# Mutating an antibody against HypC

An isoleucine flanked by acidic residues sits at the heart of this site on HypC, a bacterial hydrogenase maturation factor. Both chains of the starting antibody Fv touch it.

Target sequence: MCLAIPGRVLSTVGDDPLTRVARVDFGGIVKEINLAFTPEAEIGDYVLVHVGFAITVIDEAEAARVFEHLERIGEIEAELESGPAS

Starting design: VH: EVQLLESGGGLVQPGGSLRLSCAASGFTFSTAYMSWVRQAPGKGLEWVSSILDNVEDTYYADSVKGRFTISRDNSKNTLYLQMNSLRAEDTAVYYCARKSTSGGGRPGGLDVWGQGTTVTVSS VL: QAVLTQPASLSASPGASASLTCTLRSGINVGSYNIYWYQQKPGSPPQYLLRYFSDSVKQQGSGVPSRFSGSKDASANAGILLISGLQSEDEADYYCMIWHNNGYVFGGGTKLTVL

This is the structural model for those sequences.
Amino acid sequence: MCLAIPGRVLSTVGDDPLTRVARVDFGGIVKEINLAFTPEAEIGDYVLVHVGFAITVIDEAEAARVFEHLERIGEIEAELESGPAS
Amino acid sequence: EVQLLESGGGLVQPGGSLRLSCAASGFTFSTAYMSWVRQAPGKGLEWVSSILDNVEDTYYADSVKGRFTISRDNSKNTLYLQMNSLRAEDTAVYYCARKSTSGGGRPGGLDVWGQGTTVTVSS
Amino acid sequence: QAVLTQPASLSASPGASASLTCTLRSGINVGSYNIYWYQQKPGSPPQYLLRYFSDSVKQQGSGVPSRFSGSKDASANAGILLISGLQSEDEADYYCMIWHNNGYVFGGGTKLTVL
Repeated sequence: MCLAIPGRVLSTVGDDPLTRVARVDFGGIVKEINLAFTPEAEIGDYVLVHVGFAITVIDEAEAARVFEHLERIGEIEAELESGPAS
Repeated sequence: EVQLLESGGGLVQPGGSLRLSCAASGFTFSTAYMSWVRQAPGKGLEWVSSILDNVEDTYYADSVKGRFTISRDNSKNTLYLQMNSLRAEDTAVYYCARKSTSGGGRPGGLDVWGQGTTVTVSS
Repeated sequence: QAVLTQPASLSASPGASASLTCTLRSGINVGSYNIYWYQQKPGSPPQYLLRYFSDSVKQQGSGVPSRFSGSKDASANAGILLISGLQSEDEADYYCMIWHNNGYVFGGGTKLTVL
């Protein structure tokens, strides 16, 4: 996974900041994410996730901008698949 | 222009039921995390329940668990609280509140509140 | 034992500063929590002031003056709301809140009187 993916915190489990995990929603797909680098992350927060870790807490506007960028990359990828060799 | 308007409060006997509504406008309701918070006469704030943007993700205070059900209808921009088996200690002003979606690069707390609706449980 | 404890009342003079405390019970550590603060005037719903985790991780509510700020006192296991340059309009009830054990918890509130 080369990209940071935005998700939204649904819940957290554990009291120890080093082992605390979150259930994070990635547009309908929920995964367990380590919060060791973002001890402040809490229900309702948006996080950027890389390699199973939340690396930063962001607001809704920044999450939307990151999501829009990922959609543009997907659109470029789709155009490459439909290129002249088809 | 962001607004929350509660309704459905009233006088009810112990053991009775009541359904509160909270009409939302001026923001994207479907992605908002919503809460009910109550305040008994002359007392402090008490959290009651929260619902995430997924209708399956709900949380309840121990004092209401099993008796109250939070729900939402995103097509009507409306939050609900179904209150069953009401007790005298449920007497309070009930507020709906929205979790902040903006504010300087980080999410905030409950940043928009309605004016409240009064529930009186009289024995 | 209450999860959050606030003094019932506090008085301060106009122009001075007020420091409102929100103490977490033993067994939970203020360093691990976002502390949310709310102001409530009589007859009105609460108004959100700010969220504080650390000096680099905090959020001010929309339209809330910068004279309202958050901090923590680790030795007292407490969140702090500092109100500087007190004005008569700051007379209100103040509540702290945290997310703990799958729910929000409010403190009992502090009535601030500006004399």

HC and LC mark the antibody's heavy and light chains, each numbered sequentially rather than by an antibody scheme. All structures and binding outcomes here are computational estimates, and none has been measured.

## Candidate 1: HC G105->Y

HC G105, in CDR-H3, forms a backbone-to-backbone hydrogen bond with target D59. What happens with tyrosine here?

Prediction: Predicted affinity decreases sharply, and no reliable binding pose emerges. The loop may need glycine's flexibility or small size. The starting design stays.

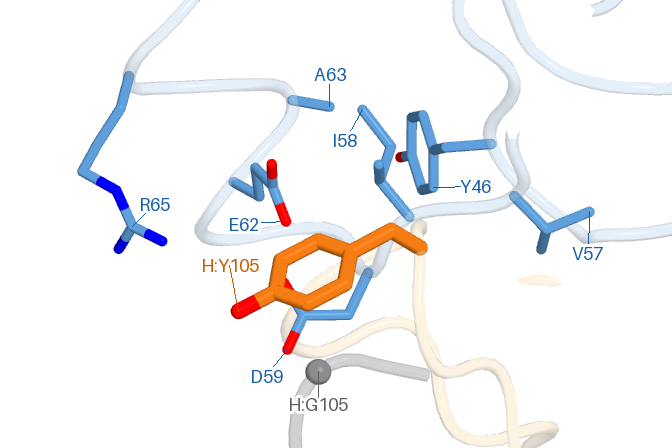
HC G105->Y laid onto the earlier pose near target I58 and D59, with the old side chain gray, the new orange and target residues blue. These views use one predicted model apiece and draw its polar contacts as dashes; the text counts only contacts that most of the models share.

## Candidate 2: LC R51->I

Framework residue LC R51 makes a salt bridge with target D45 and a hydrogen bond to target E40's backbone. How does isoleucine compare?

Prediction: Predicted affinity decreases. Isoleucine finds no lasting contact, and the salt bridge from HC D57 to target R23 also disappears. This acidic patch probably prefers a positive hydrogen-bond donor, and arginine stays.

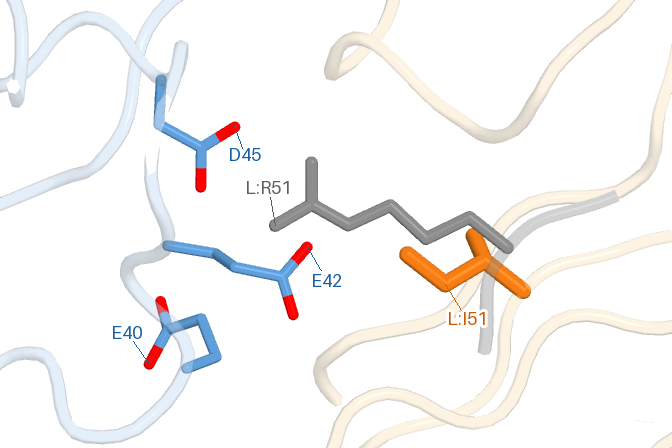
LC R51->I beside target E40, E42 and D45.

## Candidate 3: HC E56->D

HC E56, in CDR-H2, has no consistent contact with the target. Does shortening it matter?

Prediction: Predicted affinity is essentially unchanged. Aspartate keeps the charge and likewise lacks a partner, which probably explains the tie. The mutation is not kept.

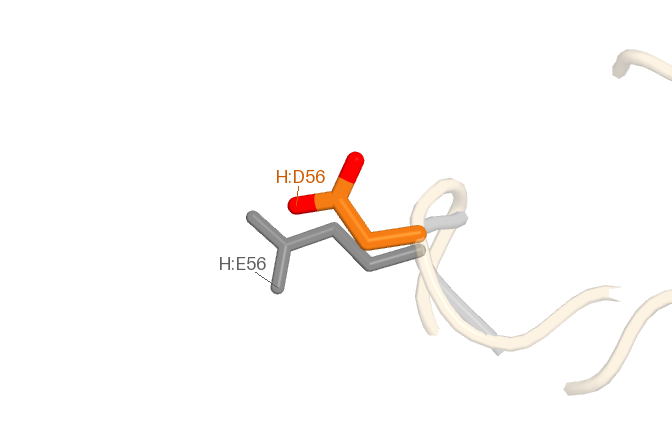
HC E56->D, with no target residue close enough to draw.

## Candidate 4: LC R51->Y

Can tyrosine replace LC R51 against target D45 and the backbone of target E40?

Prediction: There is a large decrease in predicted affinity, with no dependable pose. Both replacements remove the positive charge, suggesting that it matters, and the rigid ring may also fit poorly. Arginine remains.

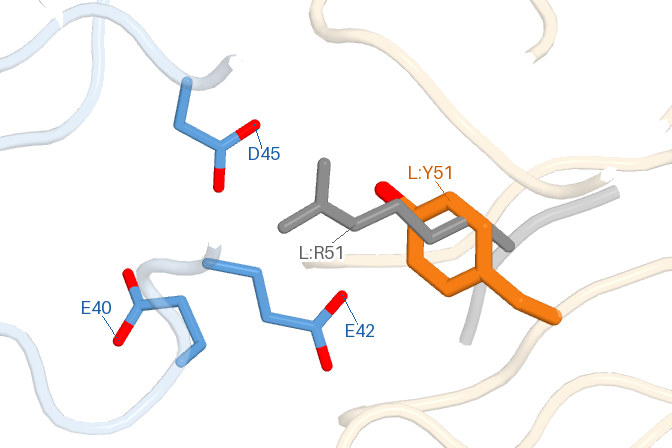
LC R51->Y near target E40, E42 and D45.

## Candidate 5: HC D53->W

In CDR-H2, HC D53 forms a salt bridge with target R8 but lies near the like charge of target D25. What does tryptophan do?

Prediction: Predicted affinity increases, making this the best design so far. Tryptophan rests against target R8, L10 and G44 and hydrogen-bonds to target D25. HC K99 gains a salt bridge with target D45, while HC Y33 loses its contacts with target R8 and V9. Broader packing and relief from repulsion probably outweigh the losses.

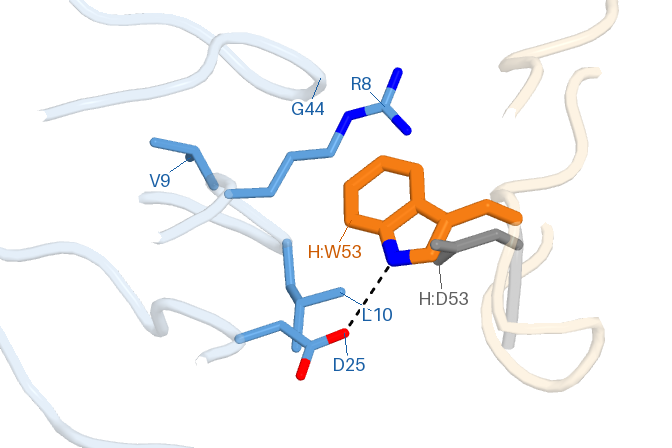
HC D53->W among target R8, L10, D25 and G44.

## Candidate 6: HC W53->K

HC W53 now covers target R8, L10 and G44 and bonds to target D25. How does lysine fare?

Prediction: Predicted affinity decreases steeply, and the complex cannot be modelled with confidence. Lysine lacks the broad ring and may be repelled by target R8. Tryptophan stays.

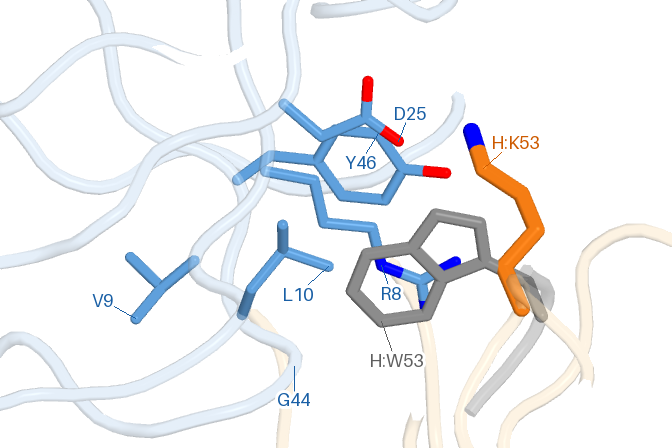
HC W53->K laid onto the earlier pose near target R8, L10 and D25.

## Candidate 7: LC F53->L

LC F53, in CDR-L2, lies against target P39 and E40. What follows from a change to leucine?

Prediction: A large decrease in predicted affinity follows. Without a trustworthy pose the cause is uncertain, but the shorter, branched side chain may not span this surface. Phenylalanine is retained.

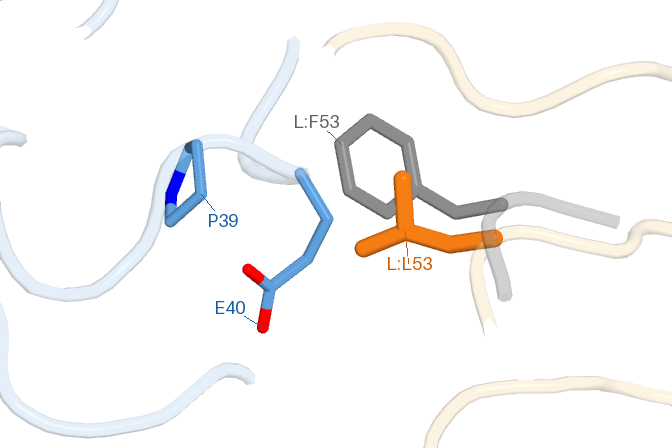
LC F53->L beside target P39 and E40.

## Candidate 8: LC W99->Q

LC W99, in CDR-L3, presses against target E42 and I43. What if it becomes glutamine?

Prediction: Predicted affinity increases. Glutamine preserves both contacts and adds a hydrogen bond to target I43's backbone. CDR-H3 adjusts too: HC K99 bonds to that same backbone, HC S102 bonds to target D45, and HC T101 trades target E60 for Y46. A slimmer, polar side chain probably suits the exposed backbone here. The mutation joins HC D53->W in the best design so far.

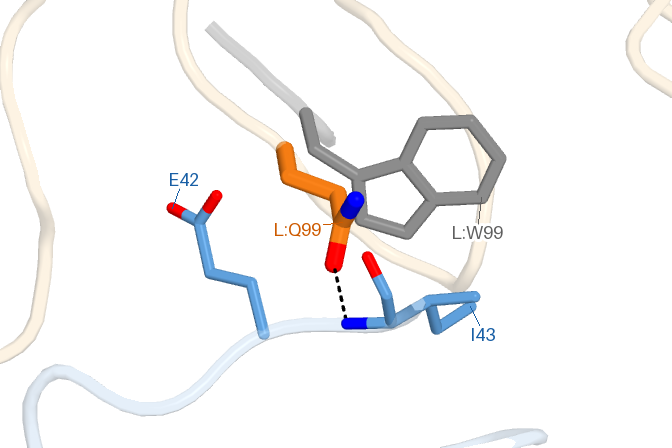
LC W99->Q next to target E42 and I43.

## Candidate 9: HC L52->R

HC L52, in CDR-H2, nestles against target L10 and I43. What is the effect of arginine?

Prediction: Predicted affinity decreases. Arginine touches target L10 and bonds to its backbone but leaves target I43, while HC Y59 and HC K99 lose hydrogen bonds to the target backbone. Poorer hydrophobic coverage is a likely cause. Leucine stays.

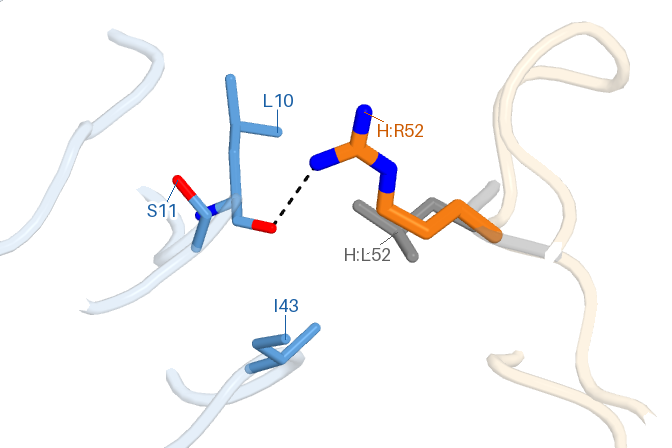
HC L52->R near target L10, S11 and I43.

## Candidate 10: HC W53->K

With LC Q99 in place, HC W53 still covers target R8, L10 and G44. How does lysine behave in this setting?

Prediction: The result is a decrease in predicted affinity. The pose shifts, lysine forms a salt bridge with target E60, and HC T31 loses its hydrogen bonds to target R8 and E60. The new pairing apparently cannot make up for the ring's packing, and tryptophan remains.

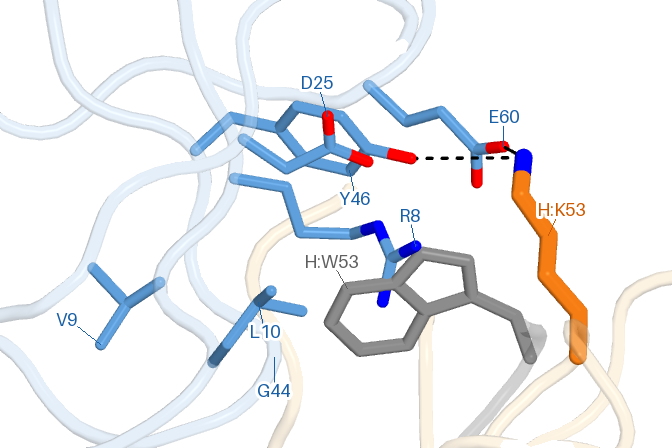
HC W53->K with target R8, L10, G44 and E60.

## Candidate 11: HC L52->Y

How does tyrosine compare with HC L52 on the hydrophobic pair of target L10 and I43?

Prediction: Predicted affinity holds about level. Tyrosine touches both residues and bonds to target L10's backbone. HC Y59 and HC K99 lose the same bonds as with arginine, so continued packing against target I43 may explain the difference, perhaps helped by a new salt bridge from HC K99 to target E42. Leucine is kept.

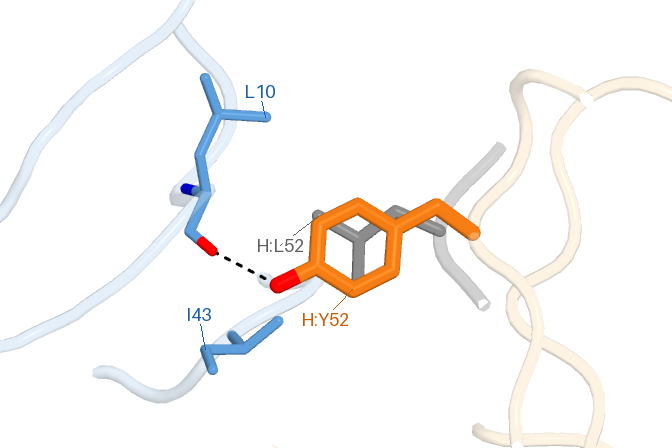
HC L52->Y beside target L10 and I43.

## Candidate 12: LC N102->T

LC N102, in CDR-L3, hydrogen-bonds to target T12's side chain and backbone and leans on target I43. What changes with threonine?

Prediction: Little changes in predicted affinity. Threonine loses those bonds and only grazes target I43, while HC K99 gains a salt bridge with target E42. The contacts do not clearly explain the tie. Asparagine stays.

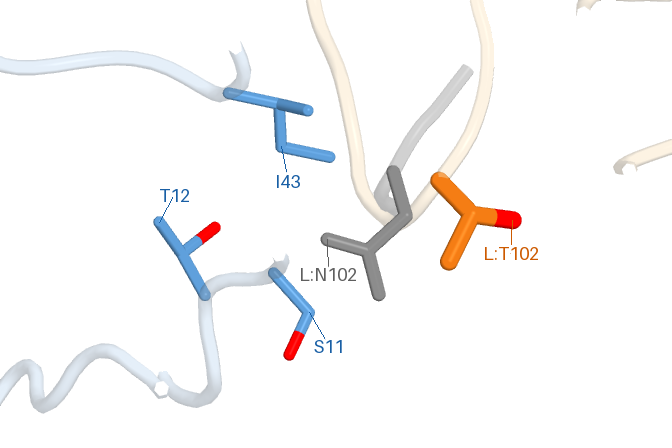
LC N102->T near target T12 and I43.

## Candidate 13: LC S32->V

LC S32, in CDR-L1, hydrogen-bonds through its backbone to target R20. Does valine make a difference?

Prediction: Predicted affinity stays about the same. The bond survives, presumably because it needs no particular side chain, and a new contact with target P17 brings no evident gain. Serine remains.

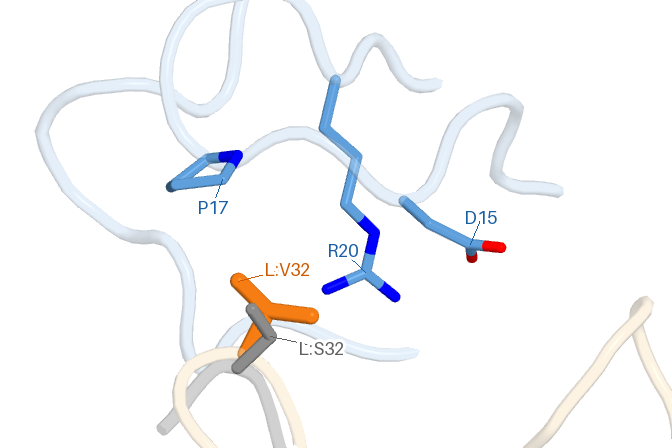
LC S32->V with target D15, P17 and R20.

## Candidate 14: LC F53->M

What happens when methionine takes the place of LC F53 against target P39 and E40?

Prediction: No clear change appears in predicted affinity. Methionine maintains both contacts, so reach and shape, which leucine may lack, seem more important than aromaticity. The design keeps phenylalanine.

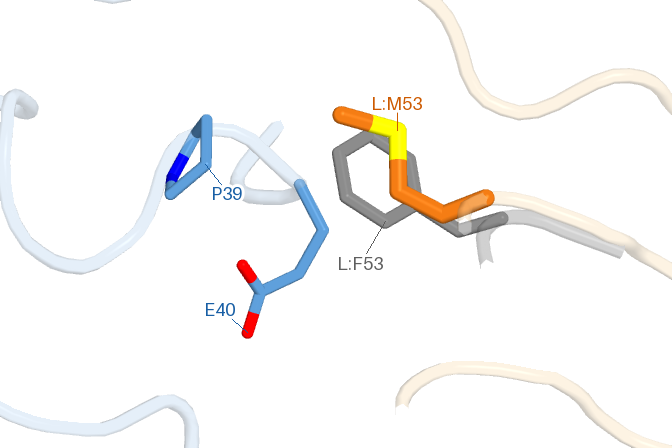
LC F53->M beside target P39 and E40.

## Candidate 15: LC Q99->R

LC Q99 touches target E42 and I43 and bonds to the latter's backbone. How does arginine fare here?

Prediction: Predicted affinity decreases greatly. The packing persists, but both this position and HC K99 lose their bonds to target I43's backbone, and HC Y59 and HC S102 lose hydrogen bonds too. Arginine's length and charge may disrupt the network that glutamine supports. Glutamine stays.

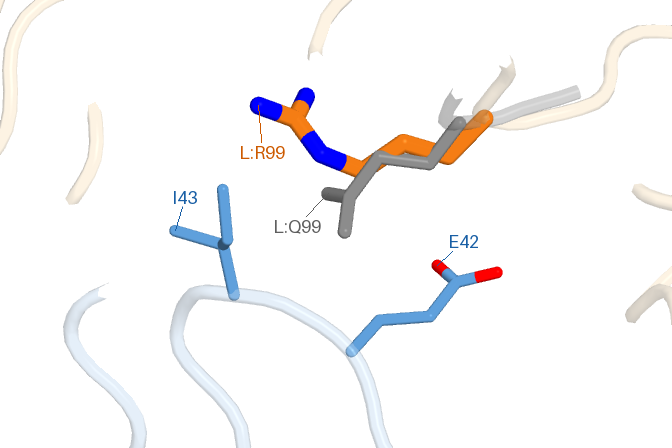
LC Q99->R next to target E42 and I43.

## Candidate 16: LC N34->Y

LC N34, in CDR-L1, hydrogen-bonds to target E40's backbone and to target E42, which it also lies against. What does tyrosine bring?

Prediction: It brings a decrease in predicted affinity. The ring touches both glutamates but makes neither bond, and HC K99 exchanges its links to target I43 and D45 for a salt bridge with target E42. Packing seems a poor substitute for these hydrogen bonds, and asparagine is retained.

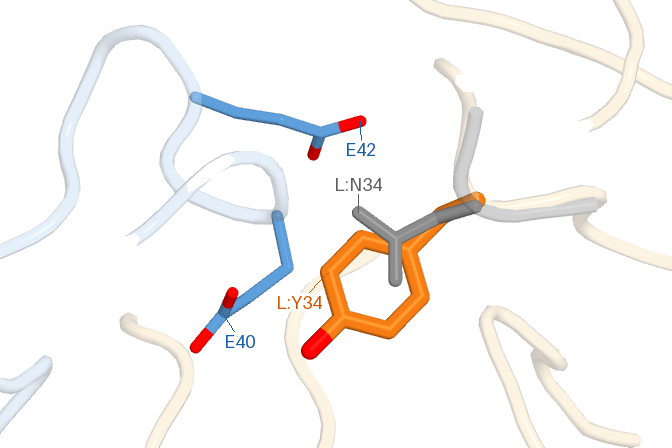
LC N34->Y near target E40 and E42.

## The final design: HC D53->W and LC W99->Q

Candidate 8, carrying both mutations, is the best overall. Its predicted affinity is far higher than the starting design's, and its interface is modelled with confidence.

Final design: VH: EVQLLESGGGLVQPGGSLRLSCAASGFTFSTAYMSWVRQAPGKGLEWVSSILWNVEDTYYADSVKGRFTISRDNSKNTLYLQMNSLRAEDTAVYYCARKSTSGGGRPGGLDVWGQGTTVTVSS VL: QAVLTQPASLSASPGASASLTCTLRSGINVGSYNIYWYQQKPGSPPQYLLRYFSDSVKQQGSGVPSRFSGSKDASANAGILLISGLQSEDEADYYCMIQHNNGYVFGGGTKLTVL

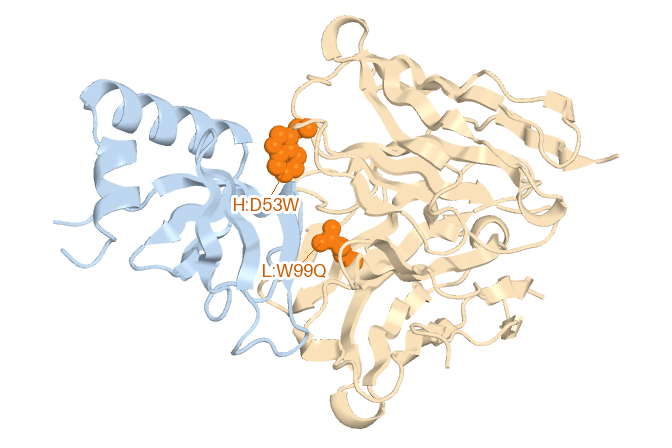
The whole final complex, with the target pale blue, the antibody pale orange and the side chains from HC D53->W and LC W99->Q as orange spheres.

## What HypC wants from a binder

The predictions favor broad packing over the target's strands: tryptophan at HC 53 across target R8, L10 and G44, and leucine or tyrosine at HC 52 across target L10 and I43. Phenylalanine or methionine at LC 53 suits target P39 and E40.

Along the target stretch from E40 to D45, they favor well-placed hydrogen-bond donors, notably glutamine at LC 99 and asparagine at LC 34, supported by HC K99. They also favor keeping HC G105 and LC R51, although neither makes a steady contact in the final model.

The modelled results argue against adding positive charge simply because the site is acidic: lysine at HC 53 and arginine at HC 52 or LC 99 all decrease predicted affinity. So do leucine at LC 53, isoleucine at LC 51, and tyrosine at HC 105, LC 34 or LC 51.